# A nanobody against a proprotein convertase P domain

How does a binder cover exposed hydrophobic side chains while also satisfying the charges around them? This site poses that problem: its loops display leucine, phenylalanine and proline close to aspartates, and the neighbouring strands carry arginines. The target is a proprotein convertase P-domain-containing protein from Micromonosporaceae, possibly just one domain of it.

Target sequence: MTIATSASTPAGTYPVTVTGTGTSGTRSASYTLTVIDGPGGCSGSNGGDVPIQDVGPAALSTITIVGCDRAPSTSTKVAVTIVHSFRGDLLLDLVAPDGTAYRLKAASPYDSADNVNSTYTVNVSGESANGNWKLRAQDLFAQDTGYINTWTLTL

Starting nanobody: QVQLVESGGGLVQAGGSLRLSCAASGFTFEIIVMYWYRQAPGKEREWVAAILLEDGYSRYADSVKGRFTISRDNAKNTVYLQMNSLKPEDTAVYYCNVAYLVGGEVNYGYWGQGTQVTVSA

Every structure and binding outcome here comes from computational prediction, not experiment. Residues are numbered sequentially along each chain, without an antibody numbering scheme. Each round mutates the current lead, initially the starting nanobody, and is compared with it.

## The hydrophobic loop and its acidic neighbours

Round 1 combines V33->W and Y35->I in CDR1. V33 rests on target L140, while Y35 touches target V55 and hydrogen-bonds to the L140 backbone. Predicted binding is sharply reduced, and the pair is dropped. No reliable pose emerges. Tryptophan may be too bulky and isoleucine cannot make the hydrogen bond, but their effects cannot be separated.

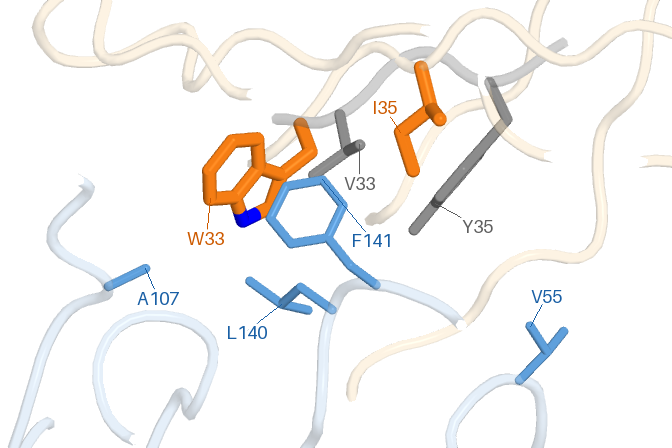
V33->W and Y35->I near target V55, L140 and F141, with old side chains gray, new ones orange and target residues blue. These views use one predicted model apiece and draw its polar contacts as dashes; some don't hold up in repeat predictions, and the text doesn't count them.

Round 2 tries R59->Y in CDR2, where the arginine lies against target F86 and F141 and forms salt bridges with D89 and D144. The variant underperforms in silico and is set aside. Its placement is uncertain, but tyrosine can plausibly replace only the packing, leaving the aspartates without a positive partner.

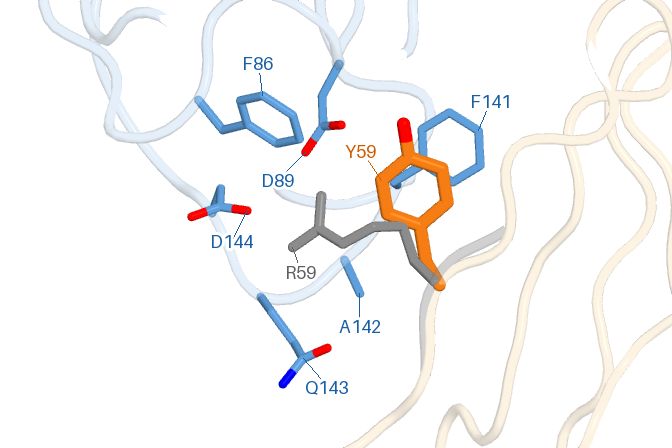
R59->Y overlaid on the earlier pose, near target F86, D89, F141 and D144.

## The CDR3 and CDR2 flanks

Round 3 makes G104->Y and Y108->Q in CDR3. The G104 backbone hydrogen-bonds to target R136; Y108 covers target V55 and G56 and hydrogen-bonds to Q138 and the G56 backbone. Predicted affinity is lower, so neither is kept. The model finds no convincing pose. Losing the ring at 108 could matter, as could adding one at 104.

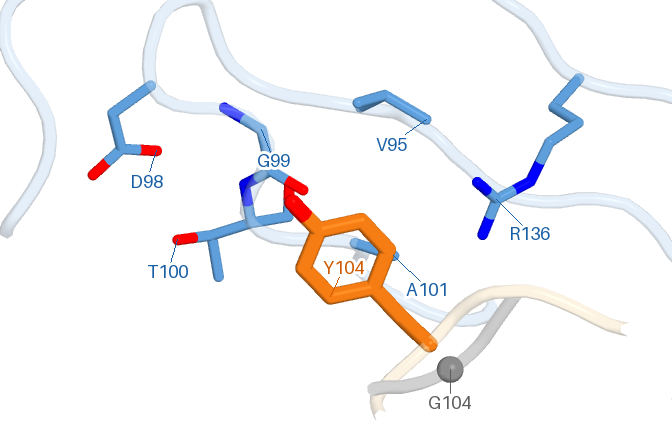
G104->Y overlaid on the earlier pose, near target G99, T100, A101 and R136.

Round 4 pairs D55->G with Y57->H in CDR2. Both original residues touch target P109, and Y57 also meets F86 and F141 and hydrogen-bonds to D89. Predicted binding is essentially unchanged, and the current lead stays. Histidine reproduces the tyrosine's contacts, G55 only grazes P109 and Y110, and binder V33 gains target F141. Another polar ring seems able to serve at 57.

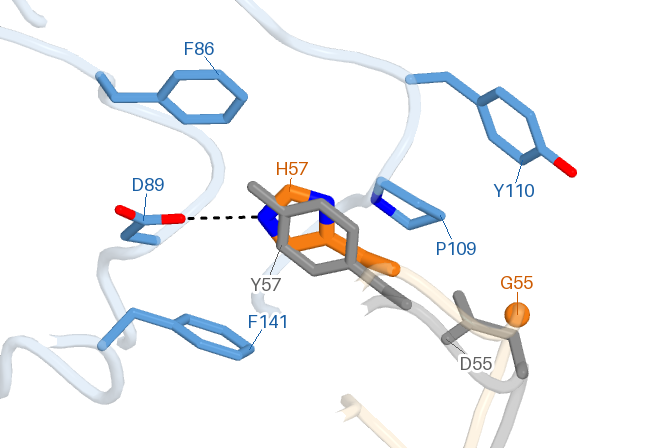
Y57->H and D55->G beside target F86, D89, P109, Y110 and F141.

Round 5 introduces D55->Y, at the contact with target P109, and G103->N, at a CDR3 position with no stable target contact. The pair is predicted to boost binding and becomes the current lead. Y55 reaches both P109 and target Y110, and the binder's G104 backbone gains a hydrogen bond to target R103. Aromatic rings stack well on proline, a likely benefit, although N103 could contribute without touching the target.

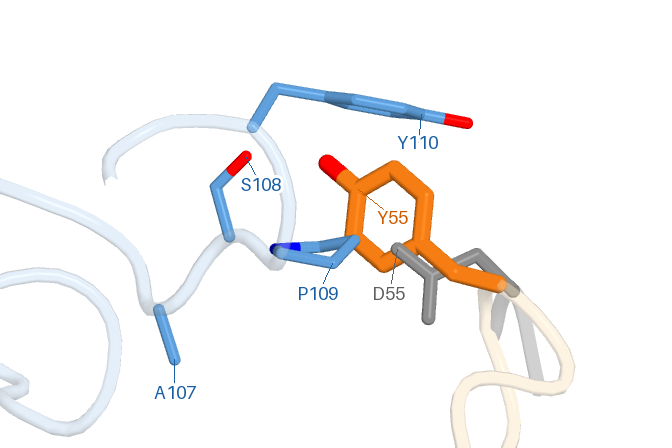
D55->Y beside target A107, P109 and Y110.

Round 6 tests L52->I and G104->S. L52, in CDR2, brushes target A107, P109 and F141, while the G104 backbone bonds to target R103 and R136. The variant is inferior by the score and is discarded. With no trustworthy pose, contacts cannot tell us which mutation is responsible.

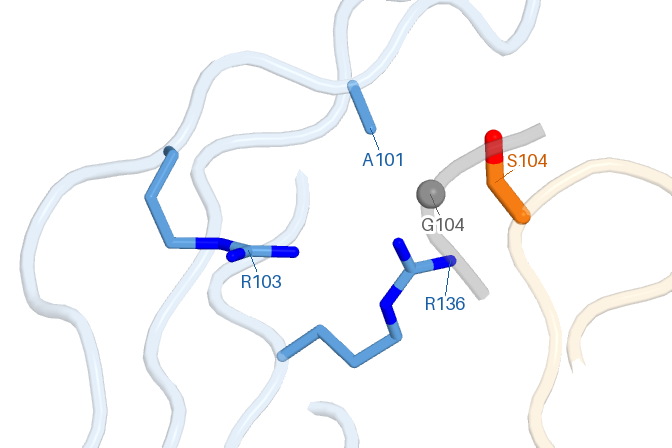
G104->S near target A101, R103 and R136.

Round 7 changes that same backbone-bonded glycine alone, with G104->L. Predicted binding is improved, and leucine is carried forward. It lies along target A101, Y102 and R103 and retains the backbone bond to R103, although the bond to R136 goes, as does that between binder Y108 and target G56. The added nonpolar contact probably outweighs these losses. Glycine is evidently not required here.

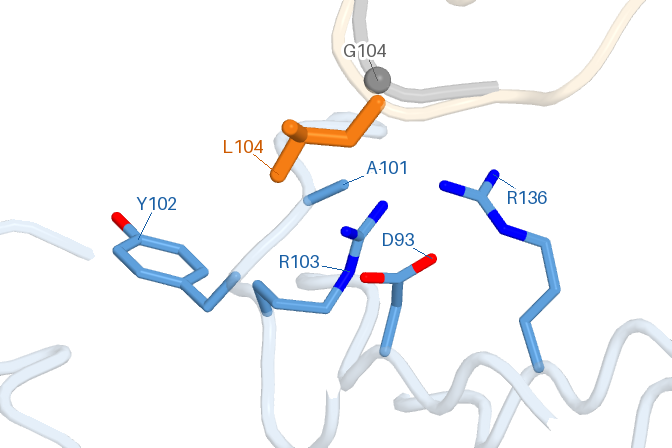
G104->L beside target A101, Y102, R103 and R136.

## Across the central face

Round 8 combines Y35->F, I51->V and Y57->M. Y35 touches target V55 and bonds to the L140 backbone, I51 has no steady contact, and Y57 meets target F86, P109 and F141. Predicted affinity is much lower, and all are rejected. F35 loses the hydrogen bond and scarcely reaches V55 or L140, while M57 contacts P109 and Y110. Binder L52 and R59 gain some packing, but R59 loses target D144 and Y108 loses its bond to Q138. The missing hydroxyl at 35 and ring at 57 are both plausible causes.

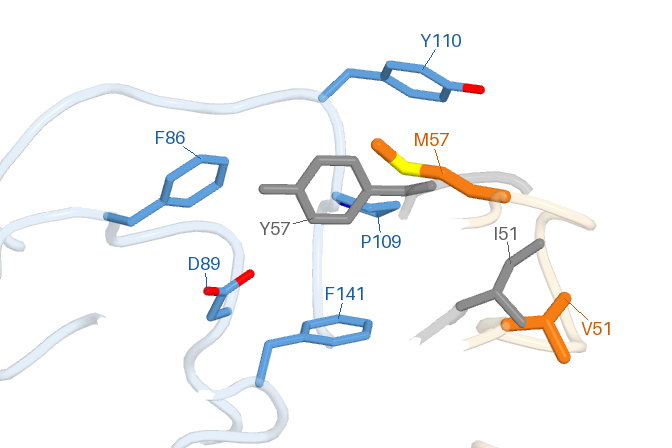
Y57->M and I51->V, with target F86, D89, P109, Y110 and F141.

Round 9 makes R59->L, L104->Y and Y108->F. These replace the partner of target D89 and D144, the leucine along target A101 to R103, and the tyrosine bonded to Q138. The combination underperforms badly in silico and is not retained. No dependable pose results. Removing the charge is a suspect, given round 2, but the other mutations may add to the cost.

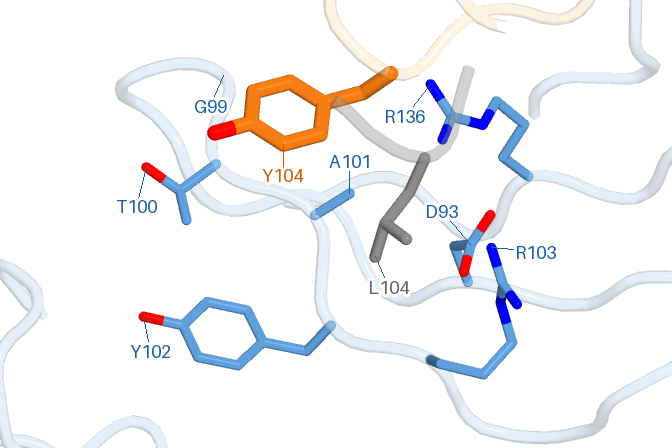
L104->Y near target A101, Y102, R103 and R136.

Round 10 makes only V33->I, enlarging a side chain that touches target L140 and F141. It is predicted to diminish binding greatly, so valine stays. I33 keeps both contacts, yet binder I32 loses target L140, Y55 loses Y110, and Y108 loses its bond to Q138. In this background, the extra carbon may shift how the surrounding loops sit.

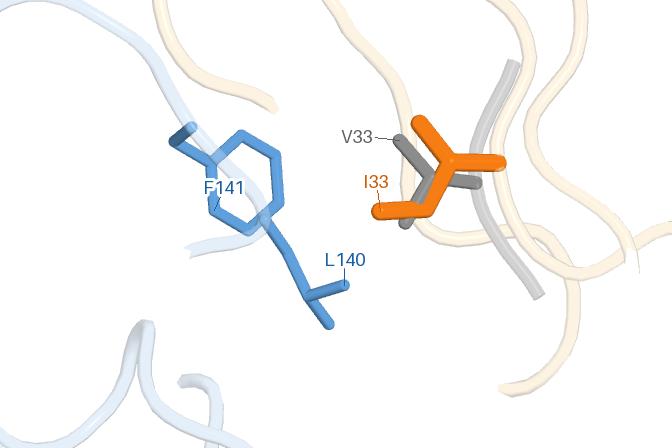
V33->I against target L140 and F141.

Round 11 tries R59->F, L104->I and Y108->L, at the contacts with the target's aspartates, its A101 to R103 stretch, and its V55, G56 and Q138, respectively. The variant is far inferior by the score and is abandoned. The model cannot place it with confidence. Again the salt bridges are impossible, though branching at 104 or losing the ring at 108 may also hurt.

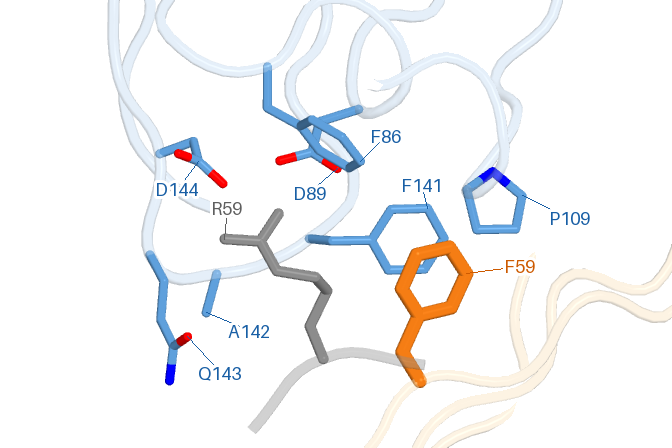
R59->F near target F86, D89, F141 and D144.

## The rim and the loop interiors

Round 12 tests Y55->N, replacing the ring that covers target P109 and Y110. Predicted binding is strongly reduced, and tyrosine remains. Asparagine touches only P109, much as the original aspartate did. This isolated mutation suggests that the ring's broader coverage matters, and supports a role for Y55 in round 5.

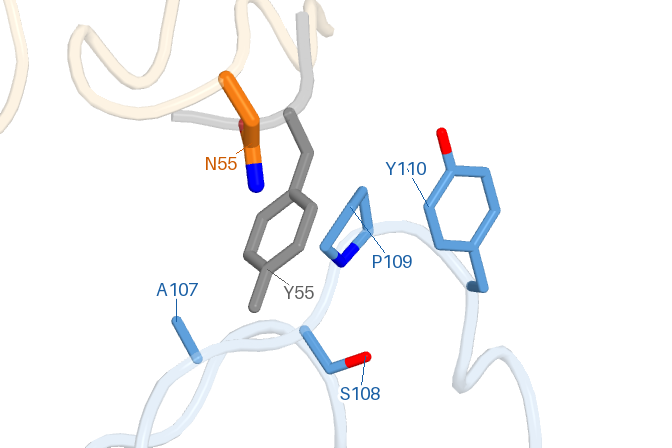
Y55->N beside target P109 and Y110.

Round 13 brings F29->E in CDR1 together with A99->G and N107->L in CDR3. None of the original residues holds a steady target contact. The variant outperforms the current lead in silico and replaces it. The new residues also stay off the target, but binder N103 now hydrogen-bonds to the backbone of target G99 and A101, and L52 meets F141. Meanwhile V33 loses L140, and Y108 its bond to Q138. Altered loop shape is a possible explanation, with no single mutation identifiable as the cause.

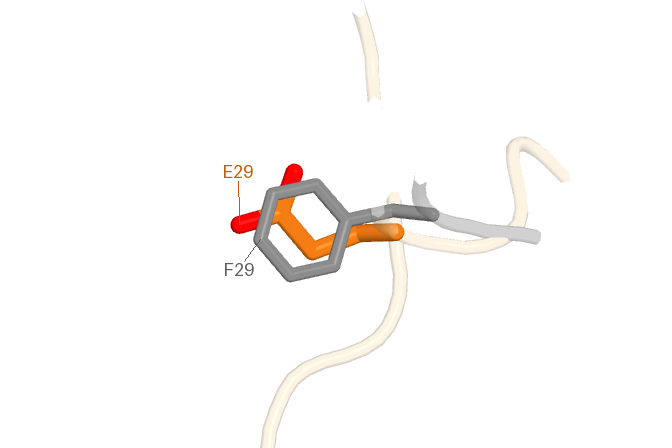
F29->E, with no target residue near enough to be drawn.

Round 14 makes I32->R in CDR1, where isoleucine leans on target L140. Predicted affinity is far lower, so I32 is retained. The arginine sits close to target R103, and binder V106 loses contact with Q138. Trading a hydrophobic contact for repulsion between positive charges probably explains the drop.

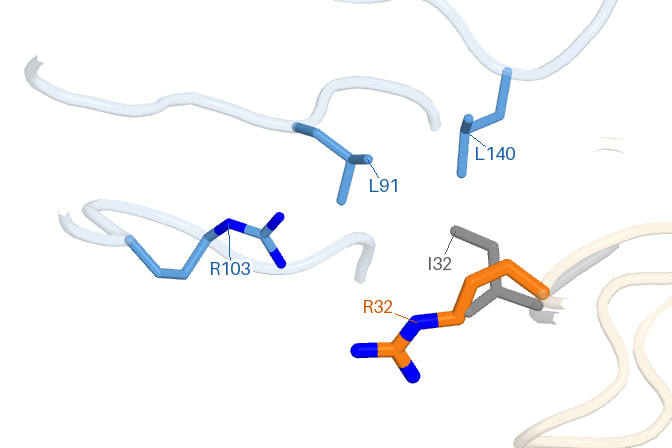
I32->R near target L91, R103 and L140.

Round 15 pairs V33->I with L53->P in CDR2. Neither original residue has a lasting target contact in the current lead. Predicted binding is improved, and both are adopted. I33 reaches target L140 and F141, Y55 hydrogen-bonds to the A107 backbone, and Y57 gains Y110. Compare round 10: isoleucine may now fill space left by the intervening mutations, or proline may reshape CDR2 to accommodate it, despite making no target contact itself.

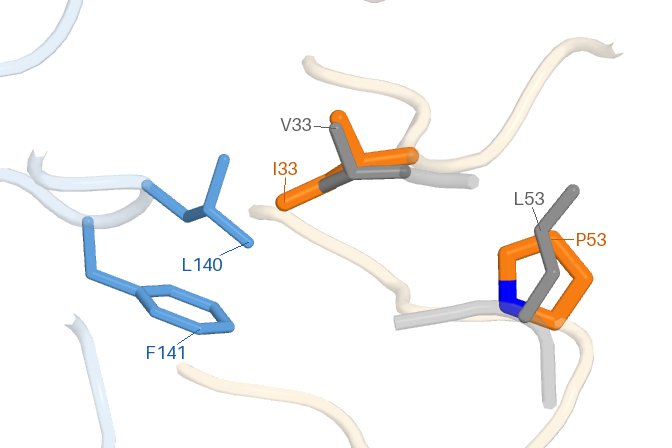
V33->I and L53->P, with target L140 and F141.

## The assembled interface

The round 15 design is the best overall, with a confidently modelled interface and predicted binding far above that of the starting nanobody. It carries F29->E, V33->I, L53->P, D55->Y, A99->G, G103->N, G104->L and N107->L.

Final nanobody: QVQLVESGGGLVQAGGSLRLSCAASGFTEEIIIMYWYRQAPGKEREWVAAILPEYGYSRYADSVKGRFTISRDNAKNTVYLQMNSLKPEDTAVYYCNVGYLVNLEVLYGYWGQGTQVTVSA

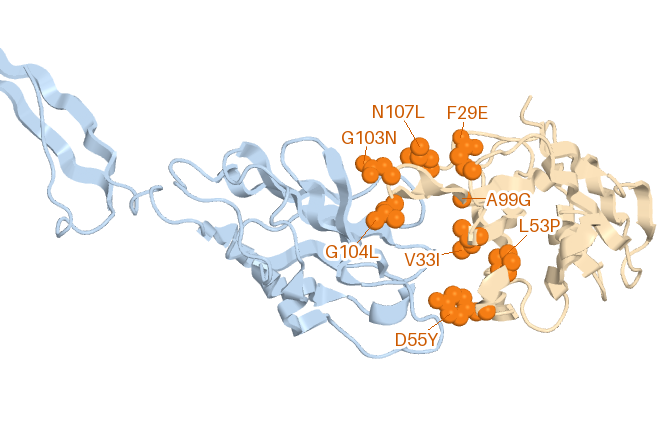
The final complex, with the target pale blue, the binder pale orange and the mutated side chains as orange spheres.

The predictions favor hydrophobic cover for target L140 and F141, supplied by binder I33, A50, L52 and V106, with framework W47 against A142 and Q143. Around this centre they favor arginine at 59 for target D89 and D144, tyrosine at 35 for the L140 backbone, and tyrosine at 55 over P109. Position 57 appears to suit a polar aromatic ring.

Along the target's strands, the favored design uses leucine at 104 against A101 to R103, N103 for hydrogen bonds to the target backbone, and E105 for a salt bridge with R136. Y108 covers target V55 and G56, although it is never mutated alone.

The predictions argue against removing the charge at binder position 59, putting a small polar residue at 55, or bringing a positive charge from 32 toward target R103. Added bulk at 33 calls for care, since even isoleucine is favored only when the surrounding loops have also changed.